# Nanobody design review: succinate dehydrogenase assembly factor 2

Target, mitochondrial succinate dehydrogenase assembly factor 2 from Dictyostelium discoideum: MFKSIKQIKSSIGFITTNTTRRNFCSNKIGGFTIKNVEDESKIKINNEISEIEKLRKKLLYQSKERGMLENDLLLGSFATLNIHKLTESQLRDYNLLLQQPDPDIFNWILKKAEVPEEFETEVLKLVQHHCKNDPLGYTRK

Starting nanobody (VHH): QVQLVETGGGLVQPGGSLRLSCTASGFSIDFHFMNWVRQAPGKGLEWLSGILSLFDKSYYADSVKGRFTISRDNAKNTLYLQMNSLQPDDTAVYFCAKPEEFLSFIHQGGKEYAYWGQGTQVTVSS

The two are predicted to dock like this:
């Protein structure tokens, strides 16, 4: 089997309904309305996924582009390794964290200062864990 | 054994260029913040540049920004420093270096490198 068939799936747009693989619905379709409602639900789901993926890309970029070398390295490495695993709720909390001044972020992620209650989030704990666990793989091997 | 070996130094006229290489063994440079530093005669160590391969971002001291370019070849486990527009003030022994642990590096203000090469001499002279 050649790999050339995989290129077809990359060209499948949202409007392609896999009609070739949809085995027979033995039922006669009750009308365009039912099919249109299903198609609208899939379009809505795809738009939500697209907005989440835009947020991941934005946050990955912002993590690498800080005003402090230390934050570039700590946040950049965290995001590079973990941004794809974050839930939508964690991404939104991370977005709010990244809007804070770099000195405050630095002190919070390294536990050098008390974290304001509004930033005591699940994602902050993930960042703190990353920072204390050889974030760049510096452990000698 | 962690080892760093610098090569590519030499004598060059002002305005000239050199490319330094640093081959690492005993560890992979892929996840380490790798650095170039230099020591001019009778002077302390000067940090020049650093690169983190994980997200391919490079950092430069103001004294070399625009003239020097750090790069790497992860397949060869090798770090490079392209030096252009060299001036007599650039005469020094050049080292590649890494800290032992990143958090120790951060907590100590970025001043401690646990691993160094032997260095390579760069001399810029008419």
């Amino acid at each position: 089997m050649f790999k050339s068939i995989k290129q077809i799936k990359s060209s499948i747009g949202f409007i392609t309904t896999n009609t070739t693989r949809r085995n027979f619905c033995s039922n006669k379709i009750g009308g365009f309305t039912i099919k249109n409602v299903e198609d609208e639900s899939k379009i809505k789901i795809n738009n939500e996924i697209s907005e989440i993926e835009k947020l991941r890309k934005k946050l990955l970029y912002q993590s690498k582009e800080r005003g402090m070398l230390e934050n570039d390295l700590l946040l950049g490495s965290f995001a590079t390794l973990n941004i794809h695993k974050l839930t939508e709720s964690q991404l939104r909390d991370y977005n709010l964290l990244l809007q804070q001044p770099d000195p405050d972020i630095f002190n919070w992620i390294l536990k050098k200062a008390e974290v304001p209650e509004e930033f005591e989030t699940e994602v902050l704990k993930l960042v703190q864990h990353h920072c204390k666990n050889d974030p760049l793989g510096y452990t000698r091997k | 054994q962690v080892q760093l070996v610098e090569t590519g130094g030499g004598l060059v006229q002002p305005g000239g260029s050199l490319r330094l290489s640093c081959t690492a063994s005993g560890f992979s440079i892929d996840f380490h913040f790798m650095n170039w530093v230099r020591q001019a005669p009778g002077k302390g160590l000067e940090w020049l540049s650093g690169i983190l391969s994980l997200f391919d971002k490079s950092y430069y001291a103001d004294s070399v920004k625009g003239r020097f370019t750090i790069s790497r070849d992860n397949a060869k486990n090798t770090l490079y420093l392209q030096m252009n527009s060299l001036q007599p003030d650039d005469t020094a022994v050049y080292f590649c270096a890494k800290p032992e642990e990143f958090l120790s590096f951060i907590h100590q203000g970025g001043k401690e490198y646990a691993y160094w090469g032997q260095g390579t001499q760069v001399t810029v002279s008419s």

The target site comprised a helical face around Leu73, an acidic edge at Glu65 and Asp72, and a loop carrying Leu136 and Tyr138. The binder's CDR2 lay along the helical face and its edge, while CDR1 and CDR3 touched both helix and loop.

All structures and binding effects here were computed, not measured. Numbering runs sequentially along each chain and follows no antibody scheme. Mutations are always in the binder, and each candidate was built on and compared with the best design so far.

## The periphery and the helical face

Ala114→Glu changed a CDR3 residue that had no stable contact with the target. Its predicted effect on binding was neutral, and it was not kept. Glutamate found no partner either, which probably explains why the charge was tolerated.

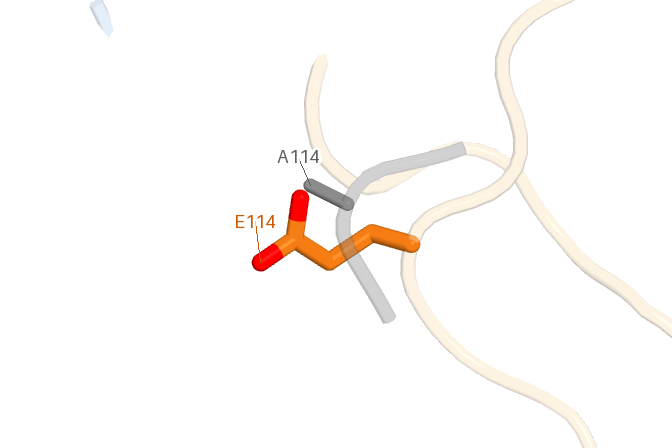
Ala114→Glu, with the old side chain gray and the new one orange; target residues, otherwise blue, are too distant to be drawn. Throughout, dashed lines are the polar contacts of just the one model drawn; only those that persist from model to model count as bonds in the text.

The next candidate combined His32→Tyr, Leu54→Gly, Phe55→Ile and His107→Leu. His32 in CDR1 had rested on target Tyr138, and His107 in CDR3 had grazed target Lys112. In CDR2, Leu54 had covered target Ser77, Thr80 and Leu81, and Phe55 target Lys64, Leu73, Gly76 and Ser77. The set seemed to hurt predicted binding badly. No reliable pose emerged, and no single mutation could be blamed.

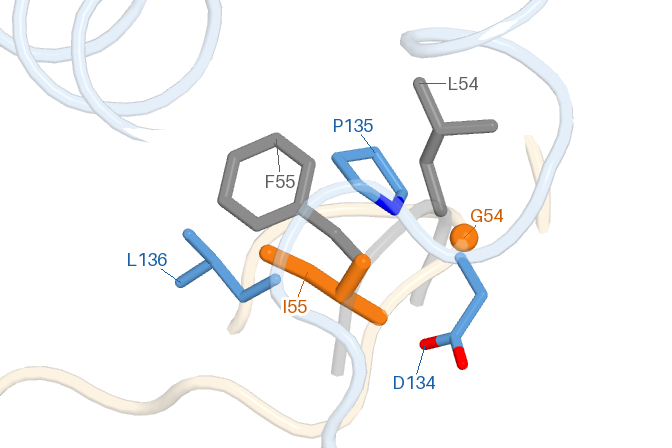
Phe55→Ile and Leu54→Gly near target Asp134, Pro135 and Leu136, with the old binder overlaid on the new pose.

His32→Gln, Phe55→Ala, Tyr59→His and Pro99→Tyr spanned all three CDRs. His32 and Pro99 had met target Tyr138, Phe55 the helical face, and Tyr59 target Leu69, Asp72 and Leu73. This variant was modelled as a severely compromised binder. Its placement was uncertain; lost hydrophobic surface in CDR2 may have contributed.

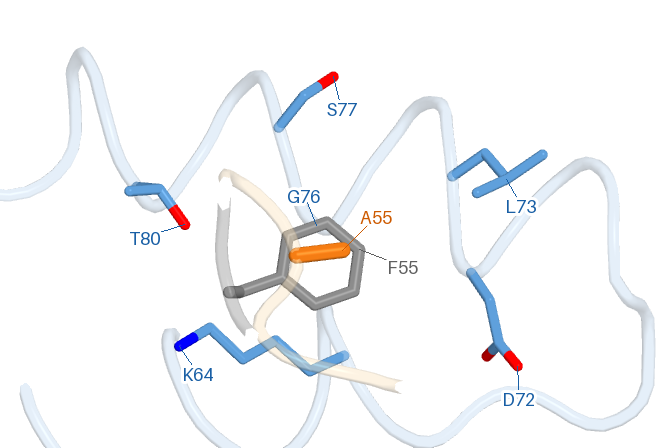
Phe55→Ala beside target Lys64, Leu73, Gly76 and Ser77.

Leu54→His came with Lys98→Phe, Pro99→Gln and Tyr115→Arg in CDR3. Leu54 had sat against the target helix and Pro99 against target Tyr138, while the other two lacked lasting contacts. The computed effect was strongly detrimental. Without a dependable pose, the contacts offered no explanation.

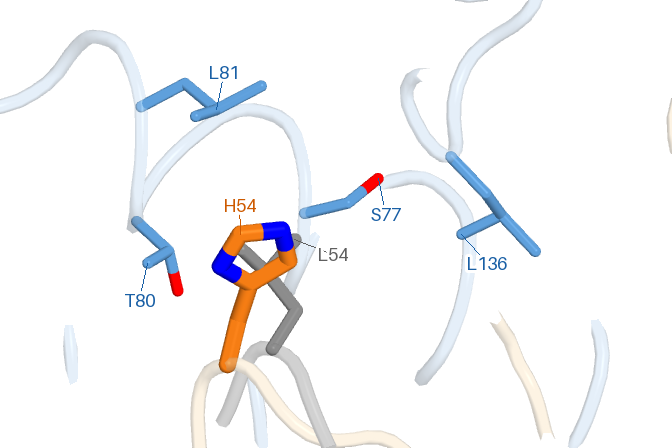
Leu54→His beside target Ser77, Thr80, Leu81 and Leu136.

## CDR2 and the acidic edge

Tyr59→Lys alone replaced the ring lying across target Leu69, Asp72 and Leu73. It appeared to weaken predicted binding sharply, and left the complex poorly defined. A positive charge near target Asp72 apparently could not substitute for broad aromatic packing against the leucines.

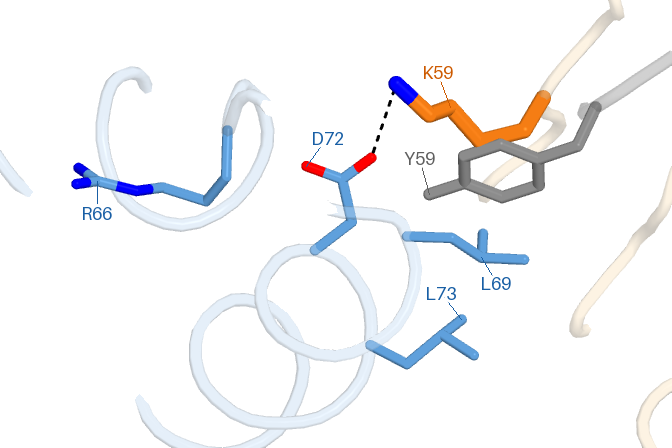
Tyr59→Lys with target Arg66, Leu69, Asp72 and Leu73.

Lys57→Tyr replaced a lysine that formed salt bridges with target Glu65 and Asp72 and a hydrogen bond to the backbone of target Lys64. The variant behaved as a much poorer binder in the predictions, with no settled pose. The likely cause was the loss of a positive charge matched to both carboxylates.

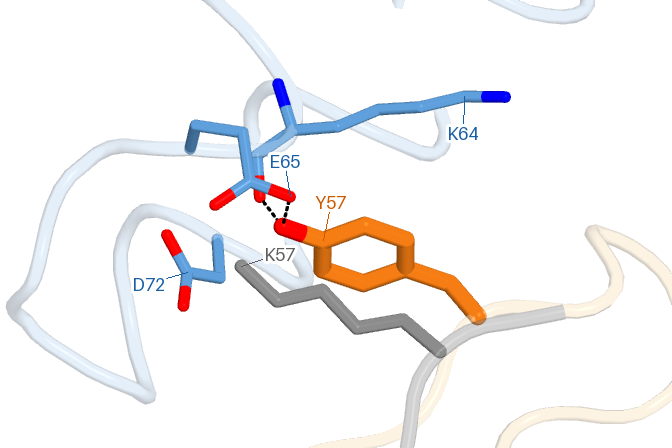
Lys57→Tyr with target Lys64, Glu65 and Asp72.

Phe31→Ile, Lys57→Asp, Tyr59→Lys and Leu103→Tyr changed both residues at the acidic edge and two at the margins. Phe31 had brushed target residues 136 to 138, and Leu103 target Leu110, Cys131 and Lys132. The predicted effect was heavily detrimental, so the starting design remained the best so far. No pose was trustworthy. Tyr59→Lys had already been costly alone, and Asp57 would be expected to repel the target's acids.

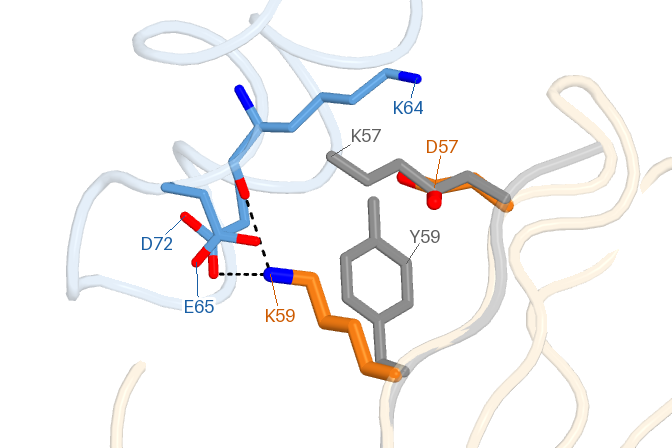
Tyr59→Lys and Lys57→Asp near target Lys64, Glu65 and Asp72, with the old binder overlaid on the new pose.

Phe55→Ile, now alone, replaced the ring over target Lys64, Leu73, Gly76 and Ser77. It seemed to help predicted binding greatly and was carried forward. Isoleucine touched the same residues, so new partners did not explain the gain. A smaller aliphatic group may simply have fitted the helix surface at target Gly76 better.

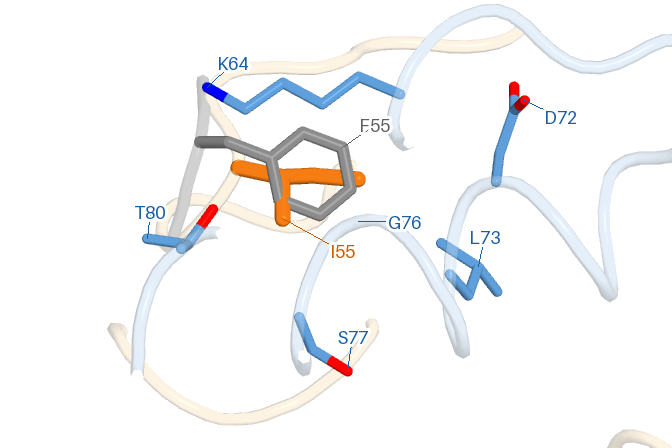
Phe55→Ile against target Lys64, Leu73, Gly76 and Ser77, with the old binder overlaid on the new pose.

## CDR1, CDR3 and the target loop

Leu103→Ile altered a CDR3 residue in marginal contact with target Leu74, Leu110, Cys131 and Lys132. The variant was computed to bind about as well as the best design so far and was set aside. Ile103 settled against target Cys131, but losses elsewhere, including the salt bridge from binder Lys57 to target Asp72, may have offset that.

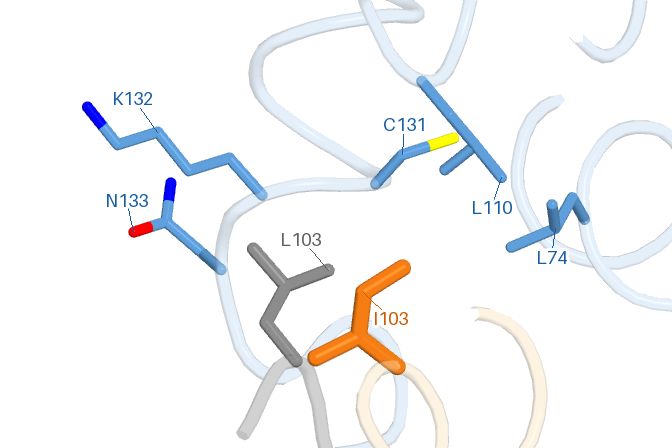
Leu103→Ile among target Leu74, Leu110, Cys131 and Lys132.

Phe31→Glu, Glu101→Ser, His107→Leu and Gln108→Ser changed the rim. Phe31 had skimmed target Leu136 and Tyr138, Glu101 target Tyr138, and His107 target Leu110 and Lys112; Gln108 had no regular partner. The effect on predicted binding was favorable, and all four were kept. Ser101 packed against target Asp134, while the others made little or no contact. Removing a negative charge near that aspartate may have helped, though no candidate isolated it.

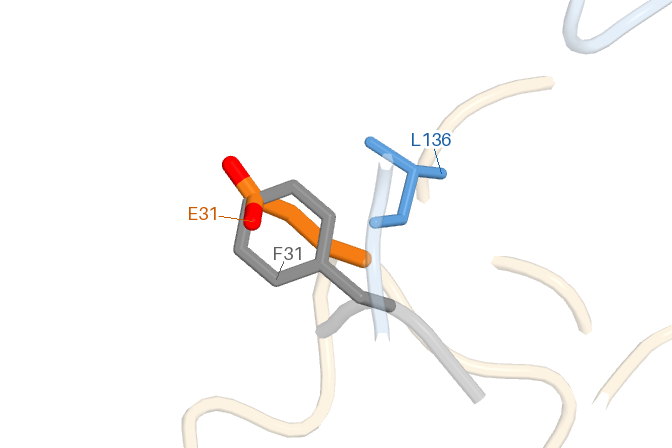
Phe31→Glu beside target Leu136.

His32→Trp, Lys98→Phe, Glu100→His and Ile106→Lys came next. His32 had hydrogen-bonded to the backbone of target Leu136, Lys98 and Glu100 had lightly touched that loop, and Ile106 had nestled among target Glu70, Leu73, Leu74 and Phe106. Together they appeared to damage modelled binding severely. Trp32 spread along target residues 137 to 140, and Lys106 formed a salt bridge with target Glu70 but lost both leucines. Placing a charge in that largely hydrophobic patch was one possible cost.

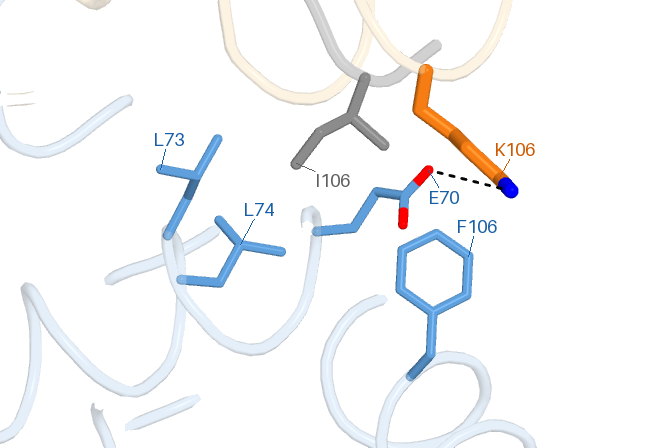
Ile106→Lys with target Glu70, Leu73, Leu74 and Phe106.

## The CDR2 tip between helix and loop

Leu54→His replaced a side chain that now reached from target Ser77, Thr80 and Leu81 to target Leu136. The variant was predicted to be a compromised binder. The pose shifted, and His54 retained target Thr80 while packing and hydrogen-bonding with target Tyr138. The polar bond apparently did not repay the lost leucine contacts.

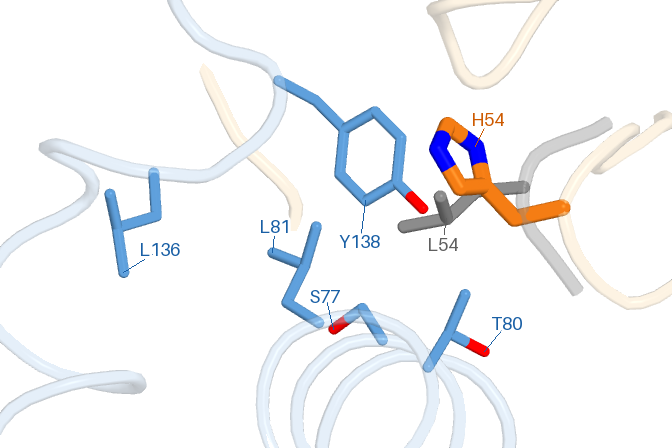
Leu54→His with target Ser77, Thr80, Leu81, Leu136 and Tyr138.

Ile55→Met exchanged the side chain resting on target Lys64, Asp72 and Gly76. The computed effect was neutral, and isoleucine stayed. Methionine held target Lys64 and Gly76 and added a backbone hydrogen bond with the former, suggesting that either aliphatic shape suited this spot.

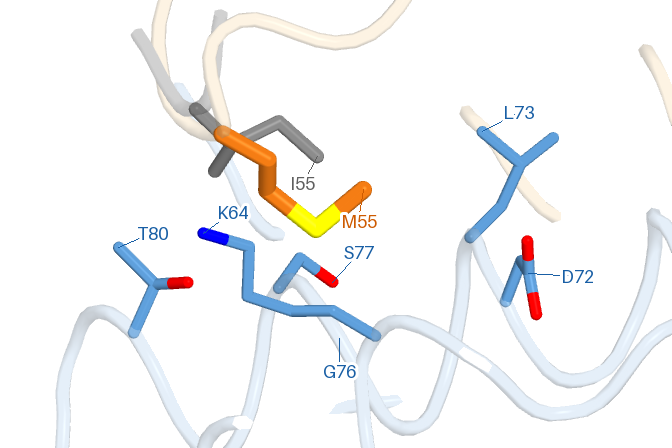
Ile55→Met near target Lys64, Asp72 and Gly76, with the old binder overlaid on the new pose.

Leu54→Asn put a small amide in place of the leucine spanning the target's helix and loop. It seemed to hurt predicted binding. The binder moved, and Asn54 packed only against target Tyr138. As with histidine, a polar group probably made a poorer partner for target Leu81 and Leu136.

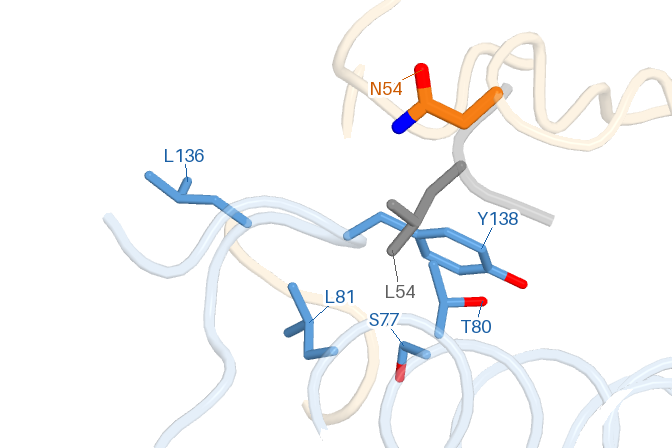
Leu54→Asn with target Ser77, Thr80, Leu81, Leu136 and Tyr138.

Phe27→Val, Leu54→Ser, Phe102→Met and Tyr115→Val were combined. Phe27 had no persistent contact, Leu54 spanned helix and loop, Phe102 met target Leu73, Ser77 and Leu136, and Tyr115 leaned on target Tyr138. The variant was modelled as roughly equivalent to the best design so far and was not adopted. Ser54 retained only target Leu136, while Met102 packed against target Leu73 and Tyr138 and made backbone hydrogen bonds with the loop. Gains there may have balanced losses at position 54.

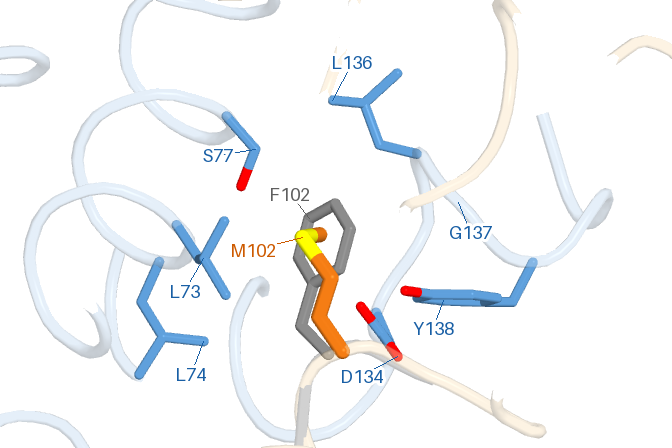
Phe102→Met among target Leu73, Asp134, Leu136 and Tyr138.

## The surface around target Leu73

Leu54→Trp, Ile55→Asp, Tyr59→Ile and Ile106→Arg changed residues on either side of target Leu73. Leu54 and Ile55 had lined the helical face, Tyr59 had touched target Leu69 and hydrogen-bonded to target Asp72, and Ile106 had occupied the patch by target Leu74. The predicted effect was strongly detrimental. No credible pose was found; charges at two nonpolar positions were a plausible contributor.

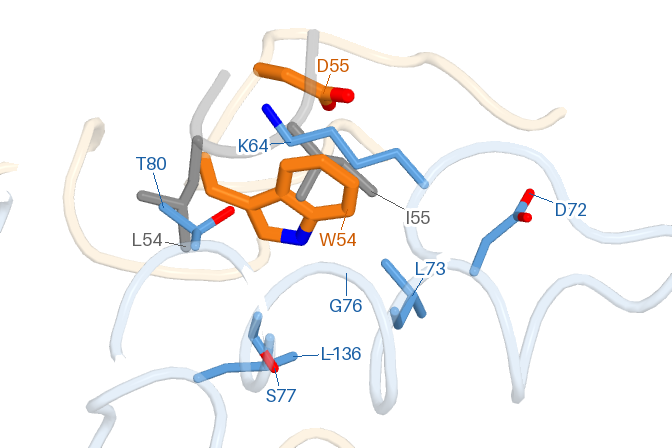
Leu54→Trp and Ile55→Asp with target Lys64, Asp72, Leu73, Gly76, Thr80 and Leu136.

Glu31→Ile, Leu52→Tyr, Phe102→Lys and Ile106→Met followed. Glu31 had just reached target Leu136, and the other three had all pressed against target Leu73. The set appeared to weaken computed binding. In a shifted pose, Ile31 met target Arg140, Tyr52 bridged helix and loop, and Met106 reached target Leu110. Lys102 left target Leu73 and hydrogen-bonded to the backbone of target Cys131 and Lys132. Contacts lost by binder Leu54 and Ile55 may have outweighed these additions.

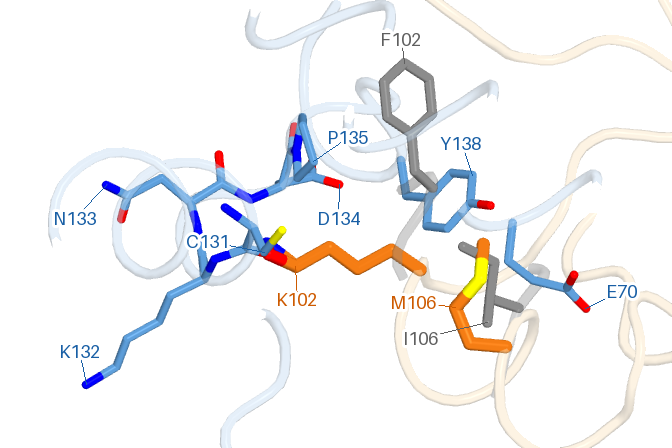
Phe102→Lys and Ile106→Met with target Glu70, Cys131, Lys132, Asp134 and Tyr138.

Phe102→Leu alone replaced the CDR3 ring touching target Leu73, Ser77 and Leu136. The variant behaved as an improved binder in the predictions and was kept. Leu102 lay against target Leu73, Pro135 and Leu136, while binder Leu52 gained target Leu136 and binder Phe105 gained target Leu73. The smaller hydrophobe probably let its neighbours close in.

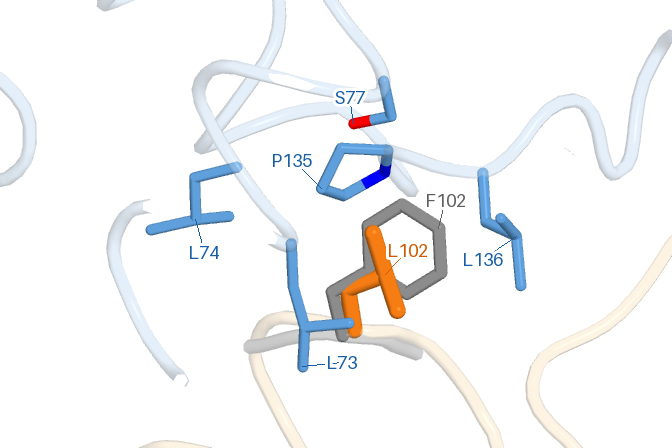
Phe102→Leu among target Leu73, Ser77, Pro135 and Leu136.

## The interface as a whole

The best design overall: QVQLVETGGGLVQPGGSLRLSCTASGFSIDEHFMNWVRQAPGKGLEWLSGILSLIDKSYYADSVKGRFTISRDNAKNTLYLQMNSLQPDDTAVYFCAKPESLLSFILSGGKEYAYWGQGTQVTVSS

It carried Phe31→Glu, Phe55→Ile, Glu101→Ser, Phe102→Leu, His107→Leu and Gln108→Ser. Its predicted binding was far better than that of the starting design, and its interface was modelled with confidence.

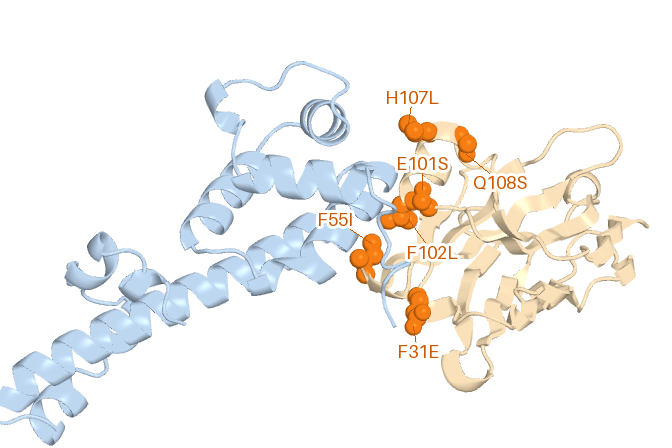
The final complex, with the target pale blue, the binder pale orange and side chains that differ from the start as orange spheres.

The predictions favored hydrophobic cover over target Leu73, Leu136 and their surroundings, supplied by binder Phe33, Leu52, Leu54, Leu102, Phe105 and Ile106. Aliphatic side chains outranked phenylalanine at two binder positions: isoleucine or methionine at 55, and leucine at 102. At the acidic edge, the predictions favored binder Lys57 for its charge and Tyr59 for its ring and hydrogen bond. Small, neutral Ser101 may have suited target Asp134, although it was tested only in a group.

The clearest changes to avoid were tyrosine at binder position 57, lysine at 59, and histidine or asparagine at 54, where serine was tolerated in one combination. Charges at 55, 102 and 106 also warrant caution, though they appeared only alongside other mutations. New polar contacts did not reliably improve predicted binding when hydrophobic packing was lost with them.